# Mutating a nanobody against a Vibrio DUF3024 protein

The target is a DUF3024 domain-containing protein from Vibrio.

Target sequence: MISELEWRRITKRAEELCHYRNESVPVAQGKACFDFGETHVVFSKAVFSVDSMHCSHMYDVAKLIFYKDKREWRLFVRRLSTNNEQPEWKPHTSTPRSQDPIQLIELIEKDKEECIWV

Starting nanobody, numbered sequentially along the chain: QVQLVESGGGLVQAGGSLRLSCAASGLFSFLLNMAWFRRAPGKEREFVAAIINFNGSTYYADSVKGRFTISRDHAKNTVSLQMNSLRPEDTAVYYCAALRPGFFFGIRRPDGYDYWGQGTRVTVSA

Co-folded model of the target and the binder:
Amino acid sequence: MISELEWRRITKRAEELCHYRNESVPVAQGKACFDFGETHVVFSKAVFSVDSMHCSHMYDVAKLIFYKDKREWRLFVRRLSTNNEQPEWKPHTSTPRSQDPIQLIELIEKDKEECIWV
Amino acid sequence: QVQLVESGGGLVQAGGSLRLSCAASGLFSFLLNMAWFRRAPGKEREFVAAIINFNGSTYYADSVKGRFTISRDHAKNTVSLQMNSLRPEDTAVYYCAALRPGFFFGIRRPDGYDYWGQGTRVTVSA
């Protein structure tokens, strides 16, 4: 079970990621946001209409899933289809898992391979 | 399911003070971004104040800035609105509203909030 203290750490770090990204990236590229449940965190880009009052489209880019039996977090990345295939969730190539979800959120933020926020 | 319960409303003379409180309960309620809205007779809901959970940032409507203070007690999982220098035009039903973290858009808009209290009435007599 993920404790309240751990959820405070996770959501604080996720909000920092979204805040800093949204200050430095044009709105036209989508705003970073996240949602979460008891065992997962999903990061997305929110695309807004011209009036900036309504989100017209949400695109999930990364997710963390907690595996209770192994007590570890796993990082998945979603690639946009470059052809006729549907986007799929794939493990992050270099760091697919960690016991510290903050490490994985930092990887999502830095996106060194430029494959998450494309 | 998140539940929000407001308290602290009442009748007060102009120039007086009142402190509203909102207790949050339910799954993930300790993570909520919290806000106060109000509805005066014959008007639509308007933004009053908000406090952001992850960094403690506060936001106020221009009409209340300098007079009202929003604050958070994480141990009690409550948000409070200290209302000073009250005026008759502050008369309204005050609503506590909440939004889970992850989406900061429209913090001043009522349709941006997922959870609402039942409201507490504040009457400021001349």

All structures and outcomes here are computed predictions, not laboratory measurements.

## F54H/G102W

The binder's Phe54, in CDR2, lies against the target's helical Lys12, Glu15, Glu16 and His19. Gly102, in CDR3, shares a backbone hydrogen bond with target Phe34. Would F54H/G102W cost binding?

Yes, predicted binding falls sharply. No reliable complex emerges, and the two mutations' effects cannot be separated.

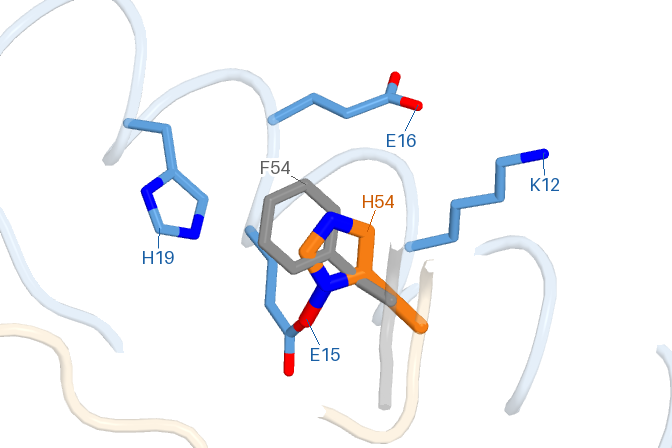
F54H, with the old side chain gray, the new one orange, and target Lys12, Glu15, Glu16 and His19 blue. Dashes in these pictures mark polar contacts in a single prediction; the discussion ignores those that don't recur across predictions.

## G102K

G102K alone puts a long, charged side chain on the glycine that pairs with target Phe34. Would dropping this variant mean missing a better binder?

No, modelled binding is far weaker, with no dependable pose. Approaching the target's strand so closely probably leaves little room for a side chain.

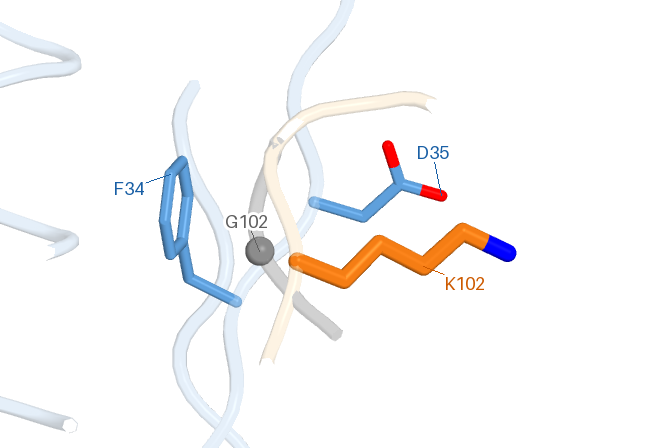
G102K beside target Phe34 and Asp35.

## F30N

Phe30, in CDR1, rests on the target's helical Glu4, Trp7 and Arg8. Is F30N tolerated without loss of affinity?

No, predicted affinity drops. Asn30 hydrogen-bonds to Glu4 but leaves Trp7 and Arg8, and the binder's Phe28 and Leu31 also lose contacts. A small amide seems a poor substitute for nonpolar packing here.

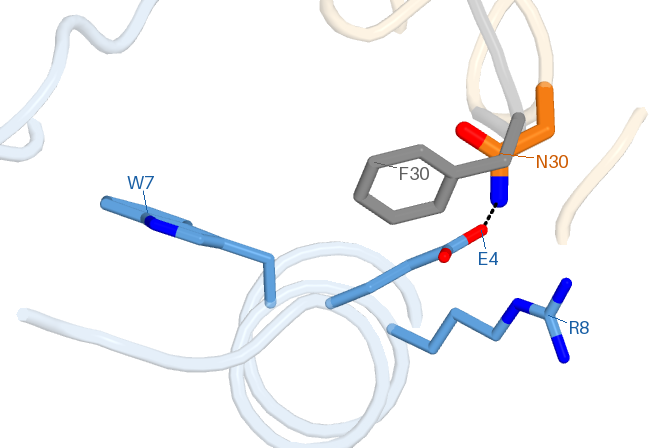
F30N with target Glu4, Trp7 and Arg8.

## N55D/I107Y

Neither Asn55 in CDR2 nor Ile107 in CDR3 touches the target consistently. Would N55D/I107Y count as affinity maturation?

No, computed affinity stays about level, so the parent is kept. Neither new side chain engages the target, while binder Phe54 loses its backbone hydrogen bond to target Lys12.

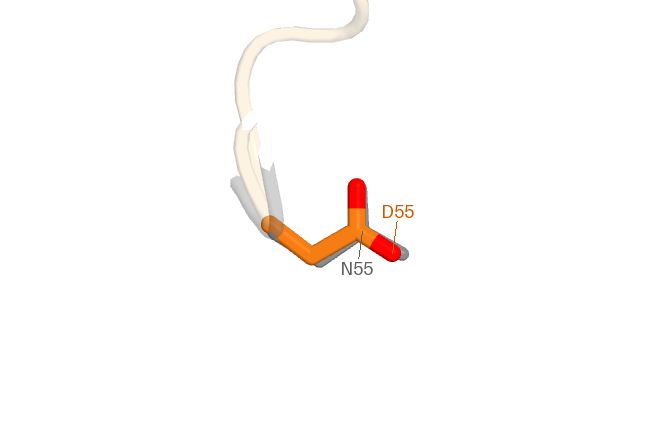
N55D, with no target residue close enough to draw.

## L27F

Leu27, in CDR1, only grazes target Glu38. Is it true that L27F would boost affinity?

No, predicted affinity falls steeply, and the binder cannot be placed reliably. So slight a contact does not explain this, though the larger ring might disturb the loop.

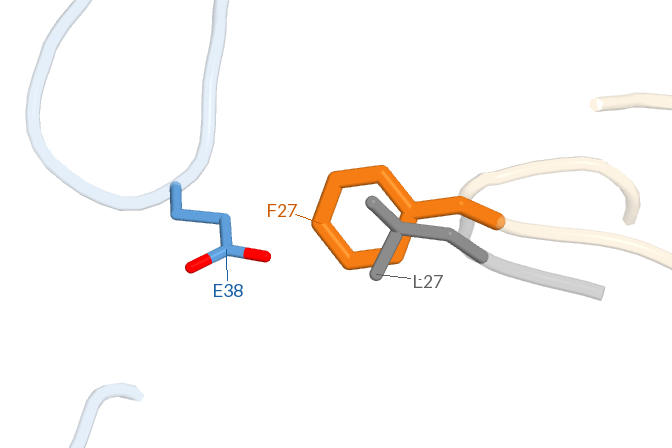
L27F near target Glu38.

## F30H

F30H puts a more polar ring where the binder's Phe30 meets target Glu4, Trp7 and Arg8. Does it make a better or a worse binder?

A worse one, by prediction. His30 keeps only Glu4, and binder Leu31 loses target Thr11. As with asparagine, polarity appears to cost packing along this helix.

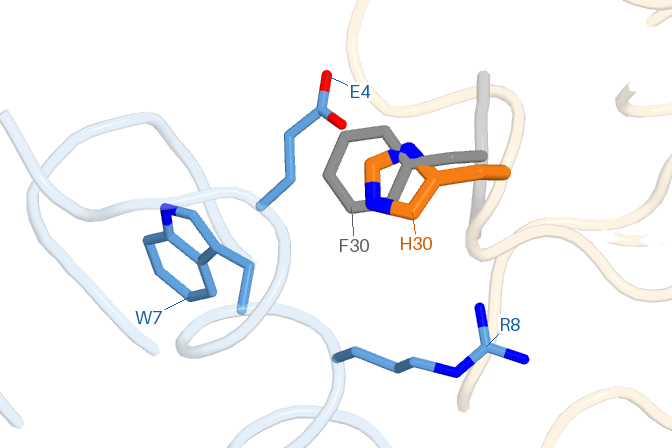
F30H with target Glu4, Trp7 and Arg8.

## F104T/G106L

In CDR3, Phe104 leans on target Glu15, while Gly106 has no regular partner. True or false: would F104T/G106L cost binding?

False: predicted binding improves, and this variant becomes the parent. Thr104 just brushes Glu15, Leu106 makes no lasting contact, and some interactions elsewhere disappear. The contacts do not explain the gain, and neither mutation can be credited alone.

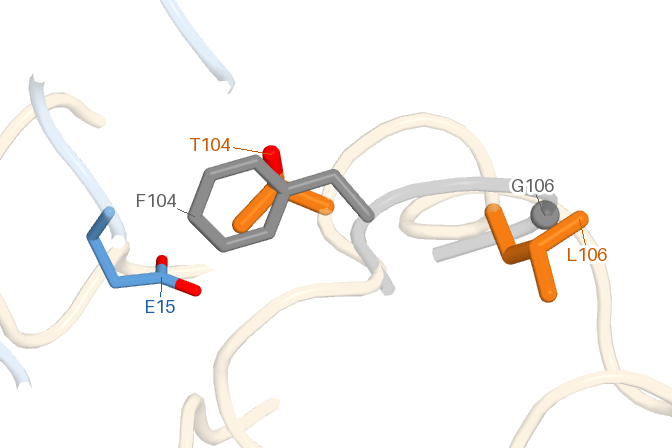
F104T/G106L with target Glu15.

## F30W/F105N

The parent's Phe30 now touches target Glu4 and Arg8, and its CDR3 Phe105 covers target Lys31, Cys33 and Phe48. Would skipping F30W/F105N mean overlooking a better binder?

No, modelled binding declines greatly. Trp30 keeps both partners, but Asn105 loses Cys33, and binder Leu31 leaves target Trp7 and Arg8. Lost nonpolar surface at 105, extra bulk at 30, or both could be responsible.

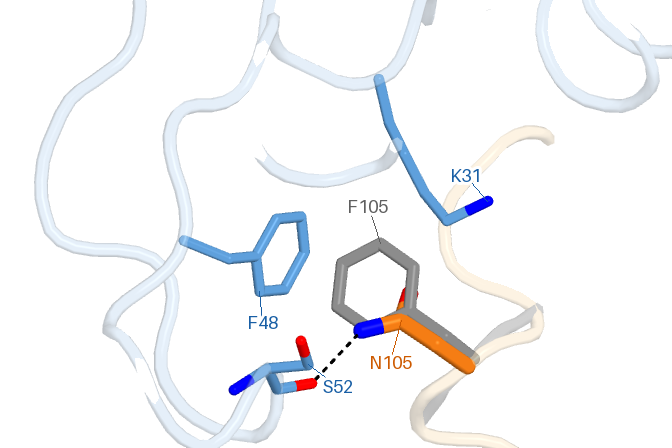
F105N near target Lys31, Phe48 and Ser52, with the old binder laid onto the new pose.

## G102E/F105D

In this parent, Gly102's backbone hydrogen-bonds to target Glu15, and Phe105 sits on target Lys31, Cys33 and Phe48. Is G102E/F105D tolerated?

No, the predicted loss of affinity is large, and no convincing complex forms. Glu102 may crowd the interface or repel Glu15, while Asp105 would bring charge to a largely nonpolar patch.

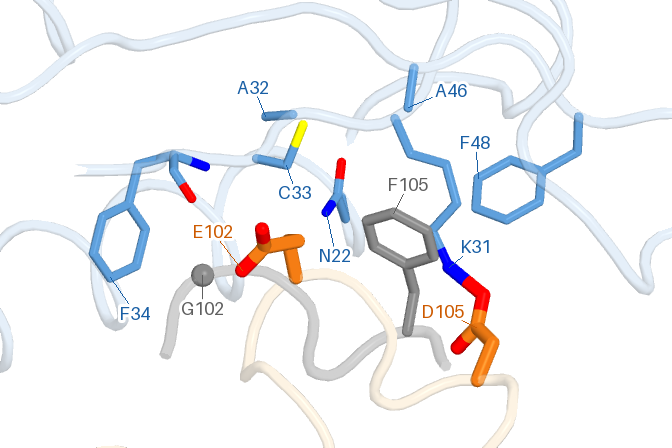
G102E/F105D among target Asn22, Lys31, Ala32, Cys33, Phe34, Ala46 and Phe48.

## N33D/R109P

Asn33, in CDR1, lightly touches target Glu15, and Arg109, in CDR3, skims target Met53. Would N33D/R109P mature affinity?

No, it erodes computed affinity. Asp33 puts a negative charge near Glu15, which loses its hydrogen bond to binder Gly102, and Pro109 leaves Met53. Repulsion is plausible, but the proline may contribute too.

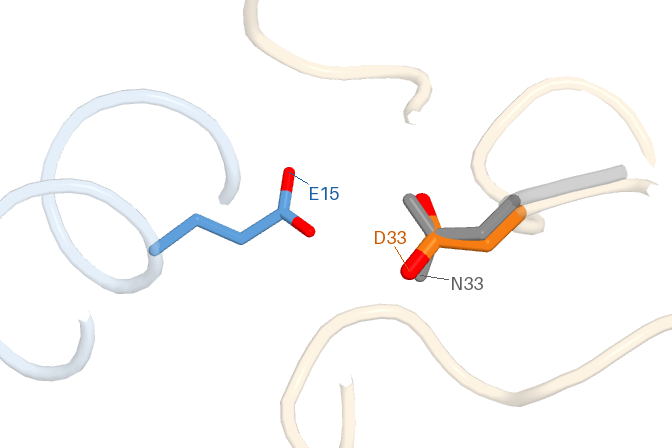
N33D beside target Glu15.

## I107Y

The parent's Ile107 still has no consistent target contact. Is it true that I107Y alone would raise affinity?

Yes, predicted affinity rises, and the mutation is carried forward. Tyr107 finds no steady partner, but binder Thr104 now hydrogen-bonds to target Glu15, and binder Phe54 regains its backbone bond to target Lys12. The effect may be indirect, through loop shape. The earlier neutral result could reflect N55D or the different parent.

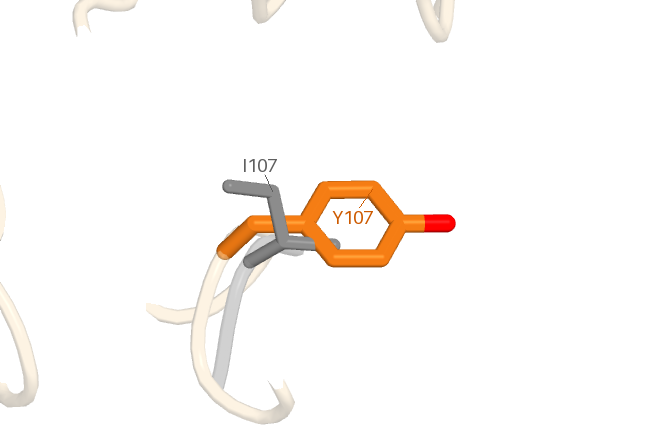
I107Y, with no target residue near enough to show.

## S57R/R109P

Ser57, in CDR2, has no steady partner, while binder Arg109 now hydrogen-bonds to the backbone of target Met53. Does S57R/R109P make the binder better or worse?

Worse, as modelled. Arg57 gains no stable contact, and proline cannot donate the lost hydrogen bond. Both variants containing R109P decline, which casts suspicion on it without isolating it.

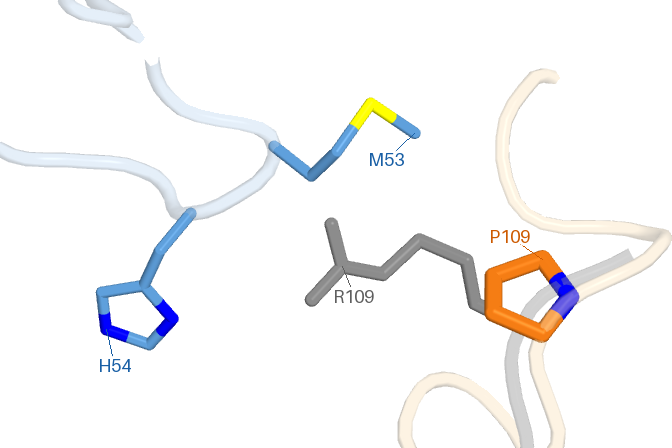
R109P near target Met53 and His54.

## N53S/D111E

Asn53 in CDR2 and Asp111 in CDR3 make no persistent target contact. Would N53S/D111E cost any binding?

No, expected binding is about the same, and the parent stays. Neither replacement engages the target, which probably explains why these mild changes matter little.

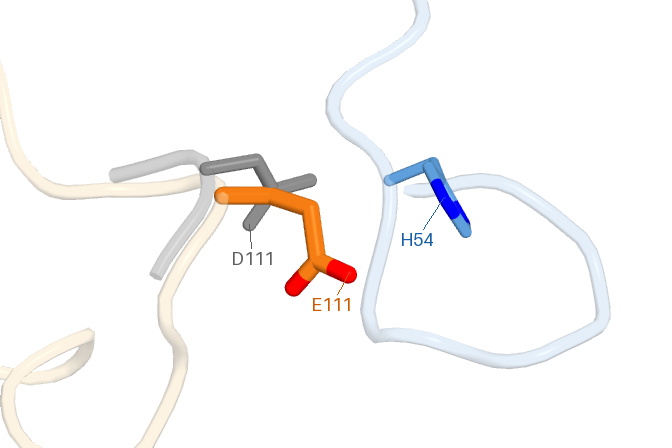
D111E with target His54.

## F30S/F105V

Binder Phe30 contacts target Glu4 and Arg8, and binder Phe105 contacts target Lys31 and Phe48. Would leaving out F30S/F105V mean missing a better binder?

No, predicted binding is much weaker. Ser30 hydrogen-bonds to Glu4 but loses Arg8, and Val105 keeps both partners. Binder Phe28 shifts off target Phe36, Gly37 and Glu38. Shrinking both side chains probably removes too much packing.

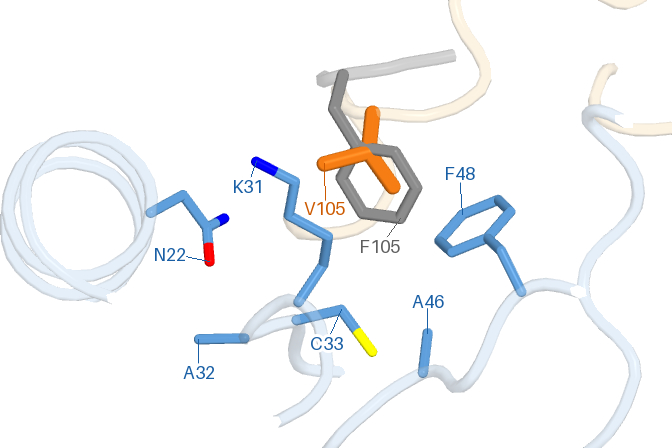
F105V among target Asn22, Lys31, Ala32, Cys33, Ala46 and Phe48.

## F30L/F103W

Phe103, in CDR3, lies on the target's strand residues Cys33, Asp35 and Met58, while binder Phe30 meets target Glu4 and Arg8. Is F30L/F103W tolerated without loss of affinity?

Yes, predicted affinity even improves, and both mutations are kept. Leu30 only grazes Glu4 and Arg8. Trp103 covers target Cys33, Ala46 and Met58 and hydrogen-bonds to Asp35 and the Phe34 backbone, while binder Leu106 reaches target Phe48. Tryptophan's broad ring and hydrogen-bond donor plausibly suit this patch, though neither mutation is tested alone.

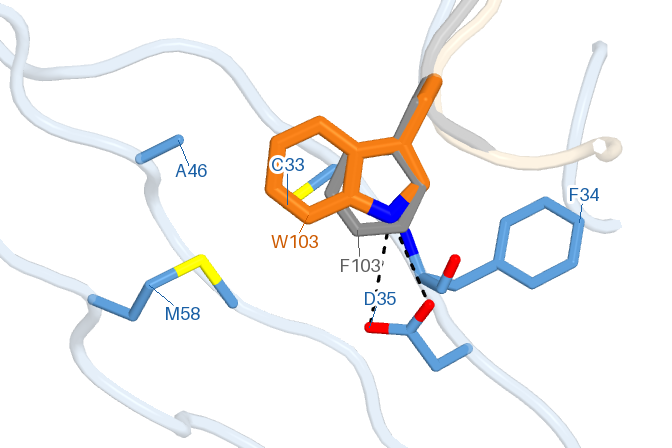
F103W with target Cys33, Phe34, Asp35, Ala46 and Met58.

## F30L/F103W/F104T/G106L/I107Y

Which design comes out best? The one carrying these mutations, which is predicted to bind far better than the starting nanobody.

Final sequence: QVQLVESGGGLVQAGGSLRLSCAASGLFSLLLNMAWFRRAPGKEREFVAAIINFNGSTYYADSVKGRFTISRDHAKNTVSLQMNSLRPEDTAVYYCAALRPGWTFLYRRPDGYDYWGQGTRVTVSA

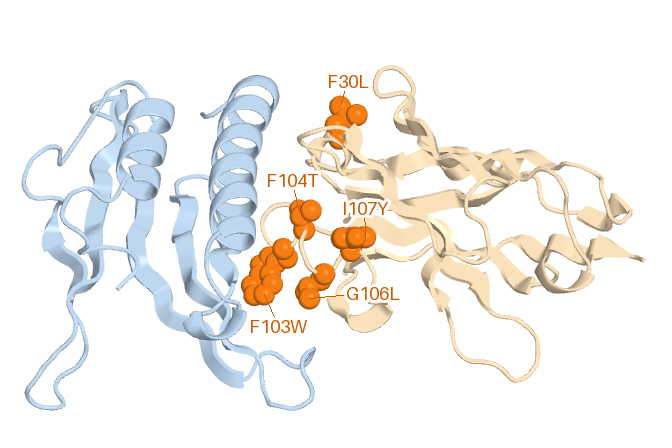
The final complex, with the target pale blue, the binder pale orange and the mutated side chains as orange spheres.

What does this target want from a binder?

Against its strands, the predictions favor a CDR3 with Gly102 pairing with the backbone, Pro101 packed alongside, aromatic Trp103 and Phe105, and nonpolar Leu106. Binder Arg100 forms a salt bridge with target Asp35. Against the helical surface, they favor the binder's hydrophobic Phe28, Leu31 and Phe54, with Thr104 hydrogen-bonding to target Glu15. Binder Arg109 reaches target Met53, and Tyr107 seems to help indirectly.

In the binder, the predictions disfavor large side chains at 102, polar residues at 30 and phenylalanine at 27. Less certainly, since the evidence comes from paired mutations, they discourage an acid at 33, smaller residues at 105 and proline at 109.